A binder for this site has to cover exposed aromatic and aliphatic side chains while also satisfying the charged residues and backbone groups around them. The target is a resolvase/invertase-type recombinase catalytic domain-containing protein from Streptomyces. All structures and outcomes here are computed predictions, with no measured affinities behind them.

Target sequence: MQRTCTDFSRRRDLADAASGRVERVRVVLYACRPDGEAGVLTELRVYATARDWVVVGELIDRTHPDSALDERPRWTRLKELVESGQAQGIVTPMRRLCGKCESERSLLDTWLAAHRAFVVTA

Starting binder, 70 residues: SLEEFARSMRNVFRGQPDARDLFRLIEQTGDLREALRRARKAARRERDRRIRQVFTIPIAVLEDAVAEEN

Backbone model:
Amino acid sequence: MQRTCTDFSRRRDLADAASGRVERVRVVLYACRPDGEAGVLTELRVYATARDWVVVGELIDRTHPDSALDERPRWTRLKELVESGQAQGIVTPMRRLCGKCESERSLLDTWLAAHRAFVVTA
Amino acid sequence: SLEEFARSMRNVFRGQPDARDLFRLIEQTGDLREALRRARKAARRERDRRIRQVFTIPIAVLEDAVAEEN
């Protein structure tokens, strides 16, 4: 009775949007920690697994959180995961992924939208 | 700004009409908490596990935005 023809069109649209080759939500865990404290990854992993998300990478840069993205060694790998479609989003303890430069923030926002990637702070 | 956030997220979720519409609602009304309530309600009513899994993304994004507001 429930989930019958009355809601069929809406459900089909949702299923089509979700049903391609997309399985579970895939995320990369990322942090800038100058001290290299690894404990942060555990909290990020708990956040992702609580939502049934698959962790496809765990990356820590030891640079300052305000450092330019191109100065962060692990940022290149993060970009690869997002651009290839292996990661759909980024889980981070950081309120902002980029430093204070407005042009860098604009480019980051454009890049995220282009790849349909989300960012959440955990 | 909230409008910039909502526009950006509408673009990120352009392939998921239900999520996109939540962010359109925010852009039009400024009401983050109503969008979150609607997202949670839709997820609870959905019996298809794959579709519920997809809803976890906009719910997480909205929860983060609500937390930032406080």

At the start, the binder's helix 4 lies across target V25, W53 and F118, while the end of helix 1 and the following loop meet target A113 and R116. Each round makes three substitutions in the reference, the best design so far, and they carry forward only where stated. Target residues are always labelled as such; all others belong to the binder.

## Round 1: positions 4, 35 and 53

With E4→R, A35→L and Q53→R, the modelled interface improves, and this design becomes the reference. Q53 lies against target R24 and V25 and hydrogen-bonds to the backbone of target D52. The longer, positive arginine forms a salt bridge with that aspartate and hydrogen-bonds to the backbone of target V22 and E23. Positions 4 and 35 make no lasting contact, so R53 is the likeliest contributor, though it is not isolated. The pose also shifts, bringing V12 onto target F118 and V61 onto target V120, and giving R14 a backbone hydrogen bond with target R116.

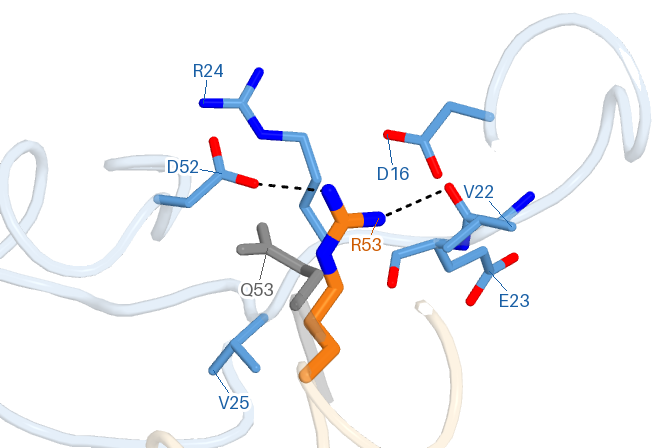
Q53→R near target V22, E23, R24 and D52, with the old side chain gray, the new one orange and target residues blue. The close-ups each come from a single predicted structure, whose polar contacts are dashed; a bond that most other predictions lack is treated as absent in the text.

## Round 2: positions 11, 49 and 52

The predicted effect of N11→H, R49→L and R52→V is neutral. Histidine rests on target A113 as asparagine does, position 49 only grazes the target, and position 52 stays free. A salt bridge appears between R4 and target D109 without evident net benefit.

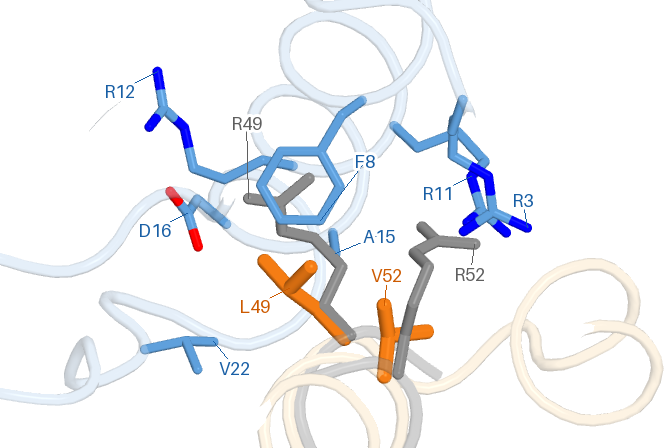
R49→L and R52→V, with target residues including D16 and V22.

## Round 3: positions 47, 53 and 63

R47→V, R53→P and E63→D make the modelled interface deteriorate sharply, leaving no reliable pose. Proline cannot replace arginine's bridge to target D52 and tends to break helices. The shorter aspartate may also struggle to reach target R51, the salt-bridge partner of E63.

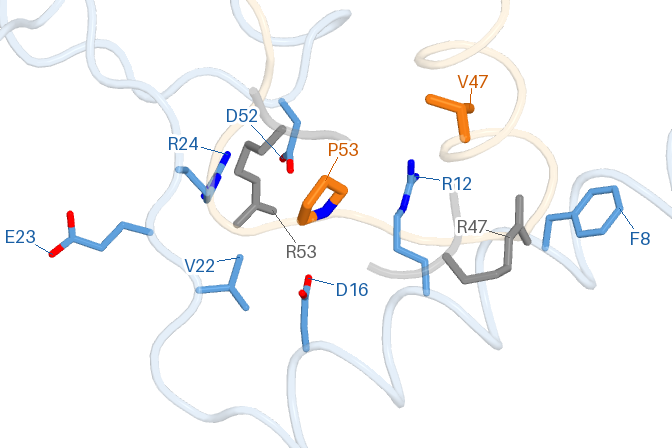
R53→P and R47→V overlaid on the reference pose, with target V22, E23, R24 and D52.

## Round 4: positions 60, 61 and 64

For A60→L, V61→I and D64→Y, the predicted effect is strongly negative. In the reference, these positions meet target W53, V120 and T121 respectively. The variant cannot be placed with confidence, perhaps because larger side chains crowd this closely fitting helix face.

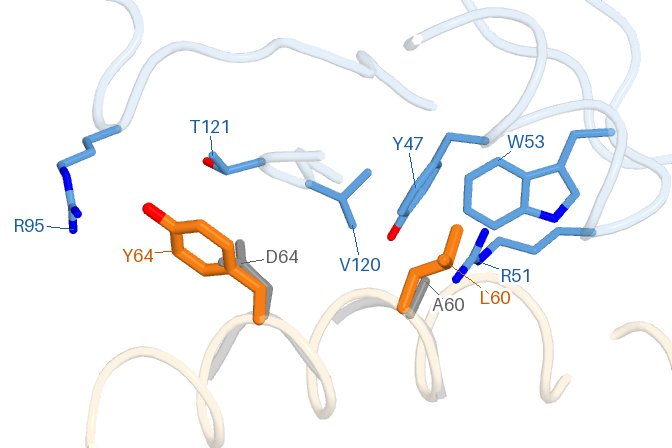
D64→Y and A60→L overlaid on the reference pose, near target W53, V120 and T121.

## Round 5: positions 14, 53 and 64

R14→T, R53→S and D64→A have a large negative predicted effect, and no dependable complex emerges. Serine lacks the charge to pair with target D52, alanine's side chain cannot hydrogen-bond to target T121, and threonine offers less surface to target R116. Any of these could matter.

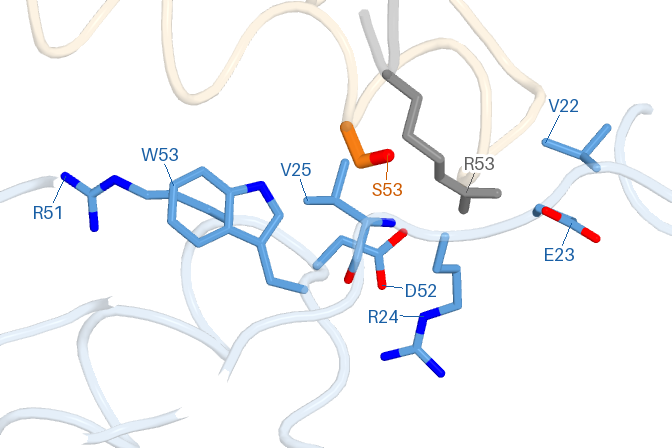
R53→S overlaid on the reference pose, near target V22, E23, R24 and D52.

## Round 6: positions 12, 49 and 63

After V12→K, R49→D and E63→F, the modelled interface deteriorates severely. With the binder's position unresolved, the reasons are inferred: lysine brings charge to a nonpolar contact with target F118, and phenylalanine cannot form the salt bridge to target R51.

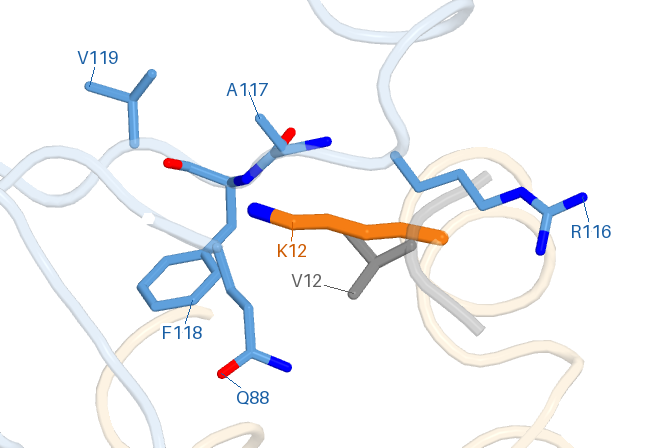
V12→K overlaid on the reference pose, beside target R116, A117 and F118.

## Round 7: positions 47, 49 and 57

R47→M, R49→N and I57→V leave the modelled interface about as good as before. Valine keeps isoleucine's contacts with target V25 and F118 and also touches target W53, while R53 loses its hydrogen bond to target E23. The replaced arginines have little or no contact and appear dispensable.

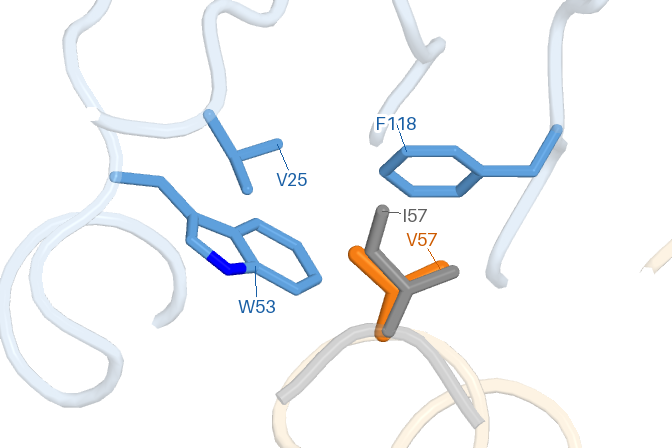
I57→V among target V25, W53 and F118.

## Round 8: positions 11, 60 and 64

The predicted effect of N11→L, A60→I and D64→Y is strongly negative, with no trustworthy pose. As in round 4, a bulky residue replaces the alanine against target W53, and tyrosine replaces the aspartate bonded to target T121. Crowding is again plausible, but neither round separates the two positions.

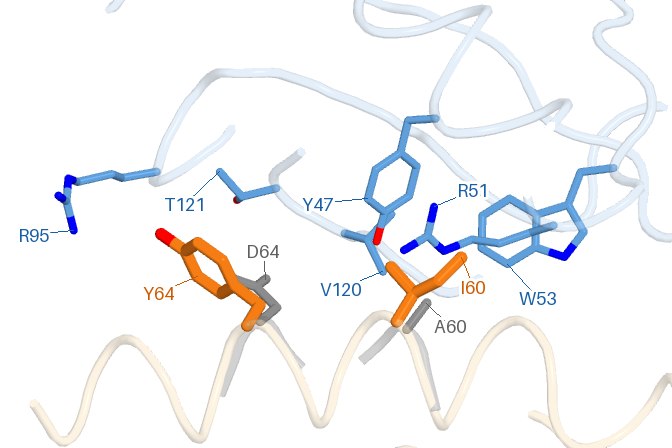
D64→Y and A60→I overlaid on the reference pose, near target W53, V120 and T121.

## Round 9: positions 14, 49 and 63

With R14→V, R49→M and E63→I, the modelled interface deteriorates greatly, and the binder has no clear placement. Isoleucine removes the charge that pairs with target R51. Valine, branched close to the main chain, may also disturb the loop's backbone hydrogen bond with target R116.

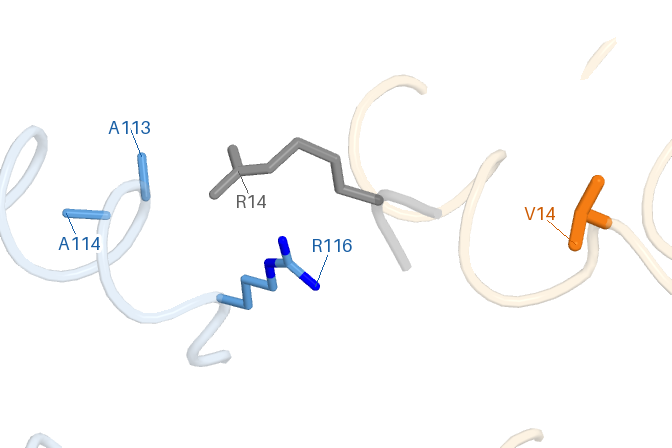
R14→V overlaid on the reference pose, near target A113, A114 and R116.

## Round 10: positions 11, 14 and 57

N11→D, R14→K and I57→V have a negative predicted effect. The contacts do not explain it: D11 still meets target A113, K14 keeps the backbone bond with target R116, and V57 covers target V25 and F118. Since round 7 tolerates V57, suspicion falls tentatively on the other substitutions.

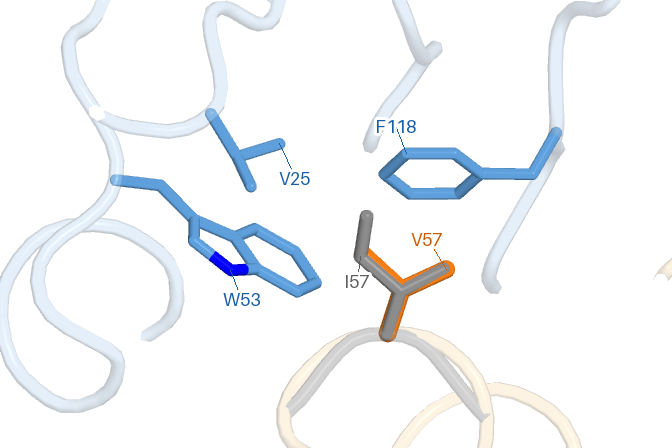
I57→V with target V25, W53 and F118, the reference overlaid on the new pose.

## Round 11: positions 49, 61 and 63

Under R49→A, V61→D and E63→A, the modelled interface deteriorates sharply and no pose is convincing. Aspartate puts a charge where valine touches the nonpolar target V120, and A63 gives up the bridge to target R51. Both seem likelier causes than the peripheral position 49.

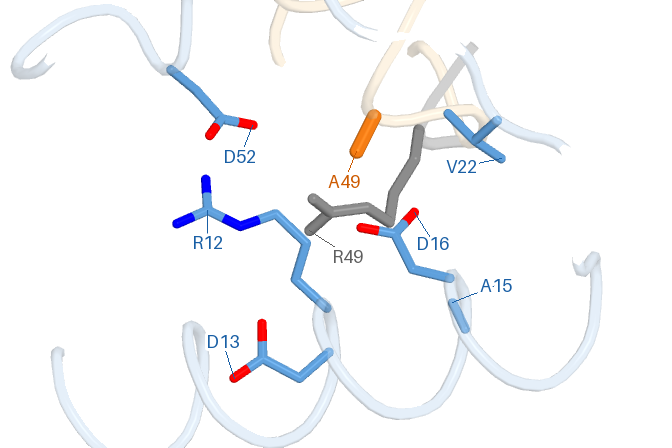
R49→A overlaid on the reference pose, with target residues including D16 and V22.

## Round 12: positions 52, 53 and 57

R52→F, R53→Y and I57→S produce a strongly negative predicted effect. Tyrosine hydrogen-bonds to target D52 but loses the salt bridge and the bonds to the backbone of target V22 and E23. Serine still touches target V25 and F118, although a small hydroxyl group probably suits that greasy surface poorly. Position 52 remains out of contact.

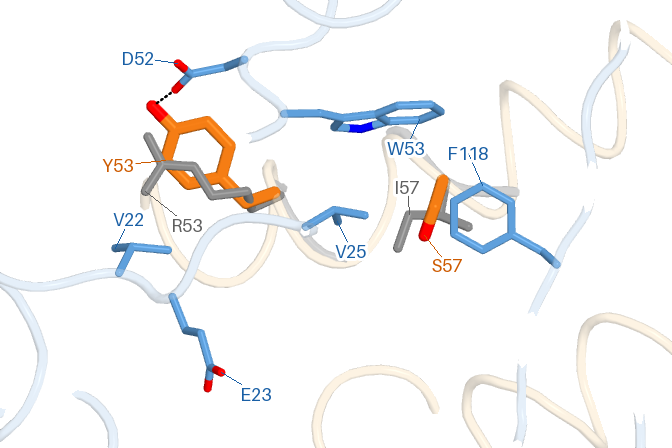
R53→Y and I57→S near target V22, V25, D52 and F118.

## Round 13: positions 12, 21 and 64

The predicted effect of V12→I, D21→P and D64→T is positive, and all three enter the reference. I12 stays against target F118 and gains a backbone hydrogen bond with target R116. N11 also gains one, and trades its packing against target A113 for a bond to that residue's backbone. T64 keeps the hydrogen bond to target T121 without a charge, A60 now reaches target V120, and P21 makes no lasting contact. Better seating of helix 1 may explain the gain, but no single substitution can claim it.

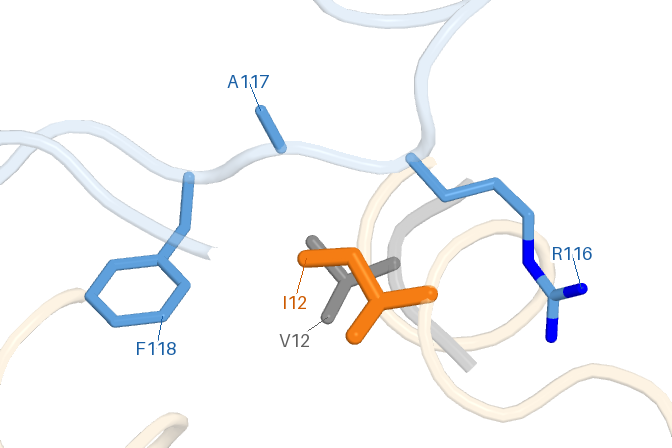
V12→I beside target R116, A117 and F118.

## Round 14: positions 11, 13 and 48

With N11→F, F13→M and D48→Y, the modelled interface deteriorates greatly. F11 touches target A113 but lacks asparagine's hydrogen bonds, and I12 loses its backbone bond with target R116 while gaining contact with target A117. M13 and Y48 do not engage the target, so the lost bonds are a plausible cause, though effects on the binder's fold remain possible.

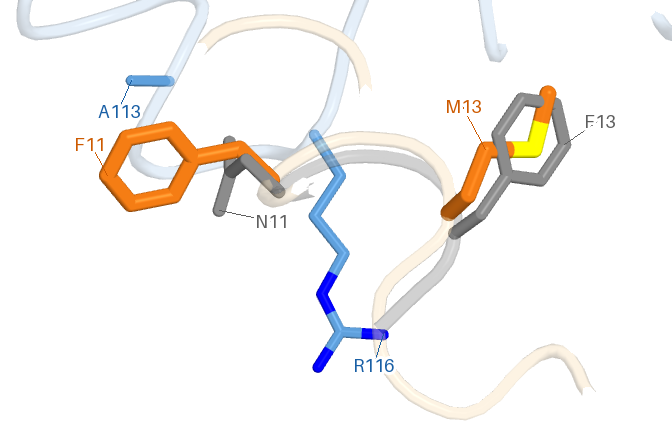
N11→F and F13→M with target A113 and R116.

## Round 15: positions 14, 49 and 61

For R14→G, R49→F and V61→F, the predicted effect is heavily negative. The binder adopts a different pose: position 14 lets go of target R116, F49 meets target R96 and R105, and position 61 leaves target F118 for target L14 and R116. New aromatic contacts apparently do not compensate for the lost arrangement.

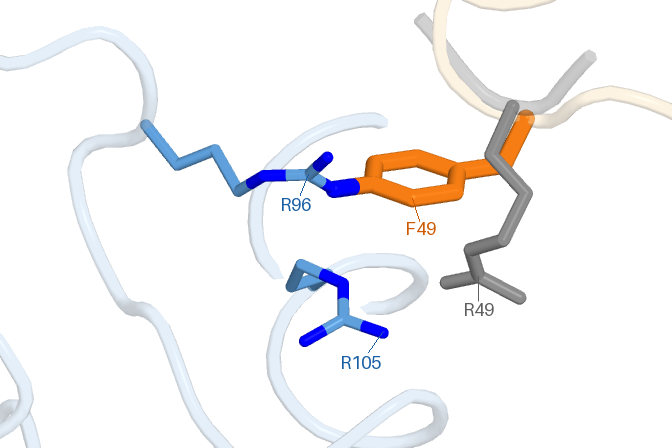
R49→F with target R96 and R105, the reference overlaid on the new pose.

## Round 16: positions 48, 53 and 56

D48→L, R53→M and T56→E cause the modelled interface to deteriorate severely. Methionine touches target V22 but makes none of arginine's polar bonds. E56 keeps threonine's hydrogen bond to target W53 without its close packing, and position 48 stays free. The pose shifts, and N11, I12 and R14 lose their backbone bonds with target R116, suggesting that the two contact regions depend on each other.

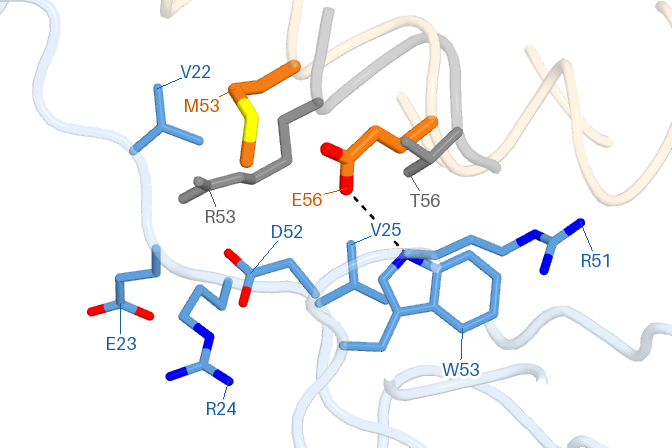
R53→M and T56→E near target V22, D52 and W53.

## Round 17: positions 12, 14 and 67

I12→E, R14→E and A67→E have a large negative predicted effect, leaving the pose uncertain. R14 sits near the like-charged target R116, so an acid might seem attractive there. Any such benefit may be outweighed by placing the charged E12 against target F118. A67 has no lasting contact to lose.

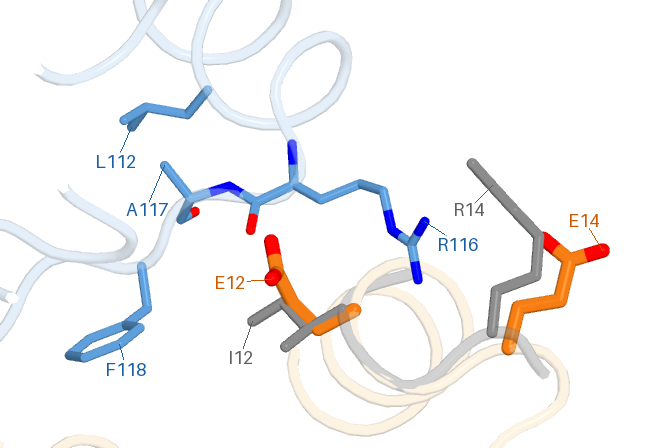
I12→E and R14→E overlaid on the reference pose, near target R116, A117 and F118.

## Round 18: positions 57, 61 and 64

Following I57→F, V61→F and T64→H, the modelled interface deteriorates sharply. In a different pose, F57 leaves target V25 and lies against target R116, A117 and F118. F61 loses contact, and H64 meets target R116 instead of bonding to target T121. The rings are probably too bulky for the earlier seating of helix 4.

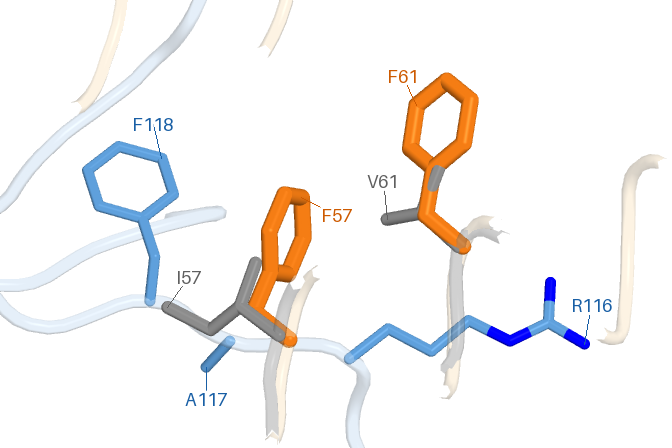
I57→F and V61→F with target R116, A117 and F118, the reference overlaid on the new pose.

## The resulting design and what the target favors

The best design comes from round 13 and carries E4→R, V12→I, D21→P, A35→L, Q53→R and D64→T. Its interface is confidently modelled and predicted to be far better than the starting one.

Final sequence: SLERFARSMRNIFRGQPDARPLFRLIEQTGDLRELLRRARKAARRERDRRIRRVFTIPIAVLETAVAEEN

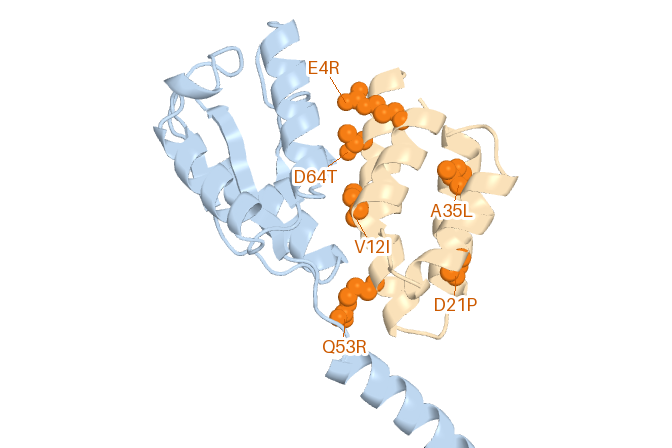
The final complex, with the target pale blue, the binder pale orange and side chains that differ from the start as orange spheres.

Because substitutions come in groups, preferences at single positions are inferences. The predictions favor a compact helix 4 face over target V25, W53, F118 and V120: threonine at 56, isoleucine or valine at 57, alanine at 60 and valine at 61. Around it, they favor arginine at 53 for target D52 and the nearby loop backbone, glutamate at 63 for target R51, and a small hydrogen-bonding residue at 64 for target T121.

In the other contact region, they favor an aliphatic residue at 12 against target F118, with N11 and R14 helping to maintain backbone bonds to target R116. R4 bridges to target D109, though its value is unclear, and positions 47, 49 and 52 tolerate some change. The predictions argue against bulky residues on the central helix face, charged or small polar residues at 12, 57 and 61, proline within helix 4, and giving up the salt bridges at 53 and 63.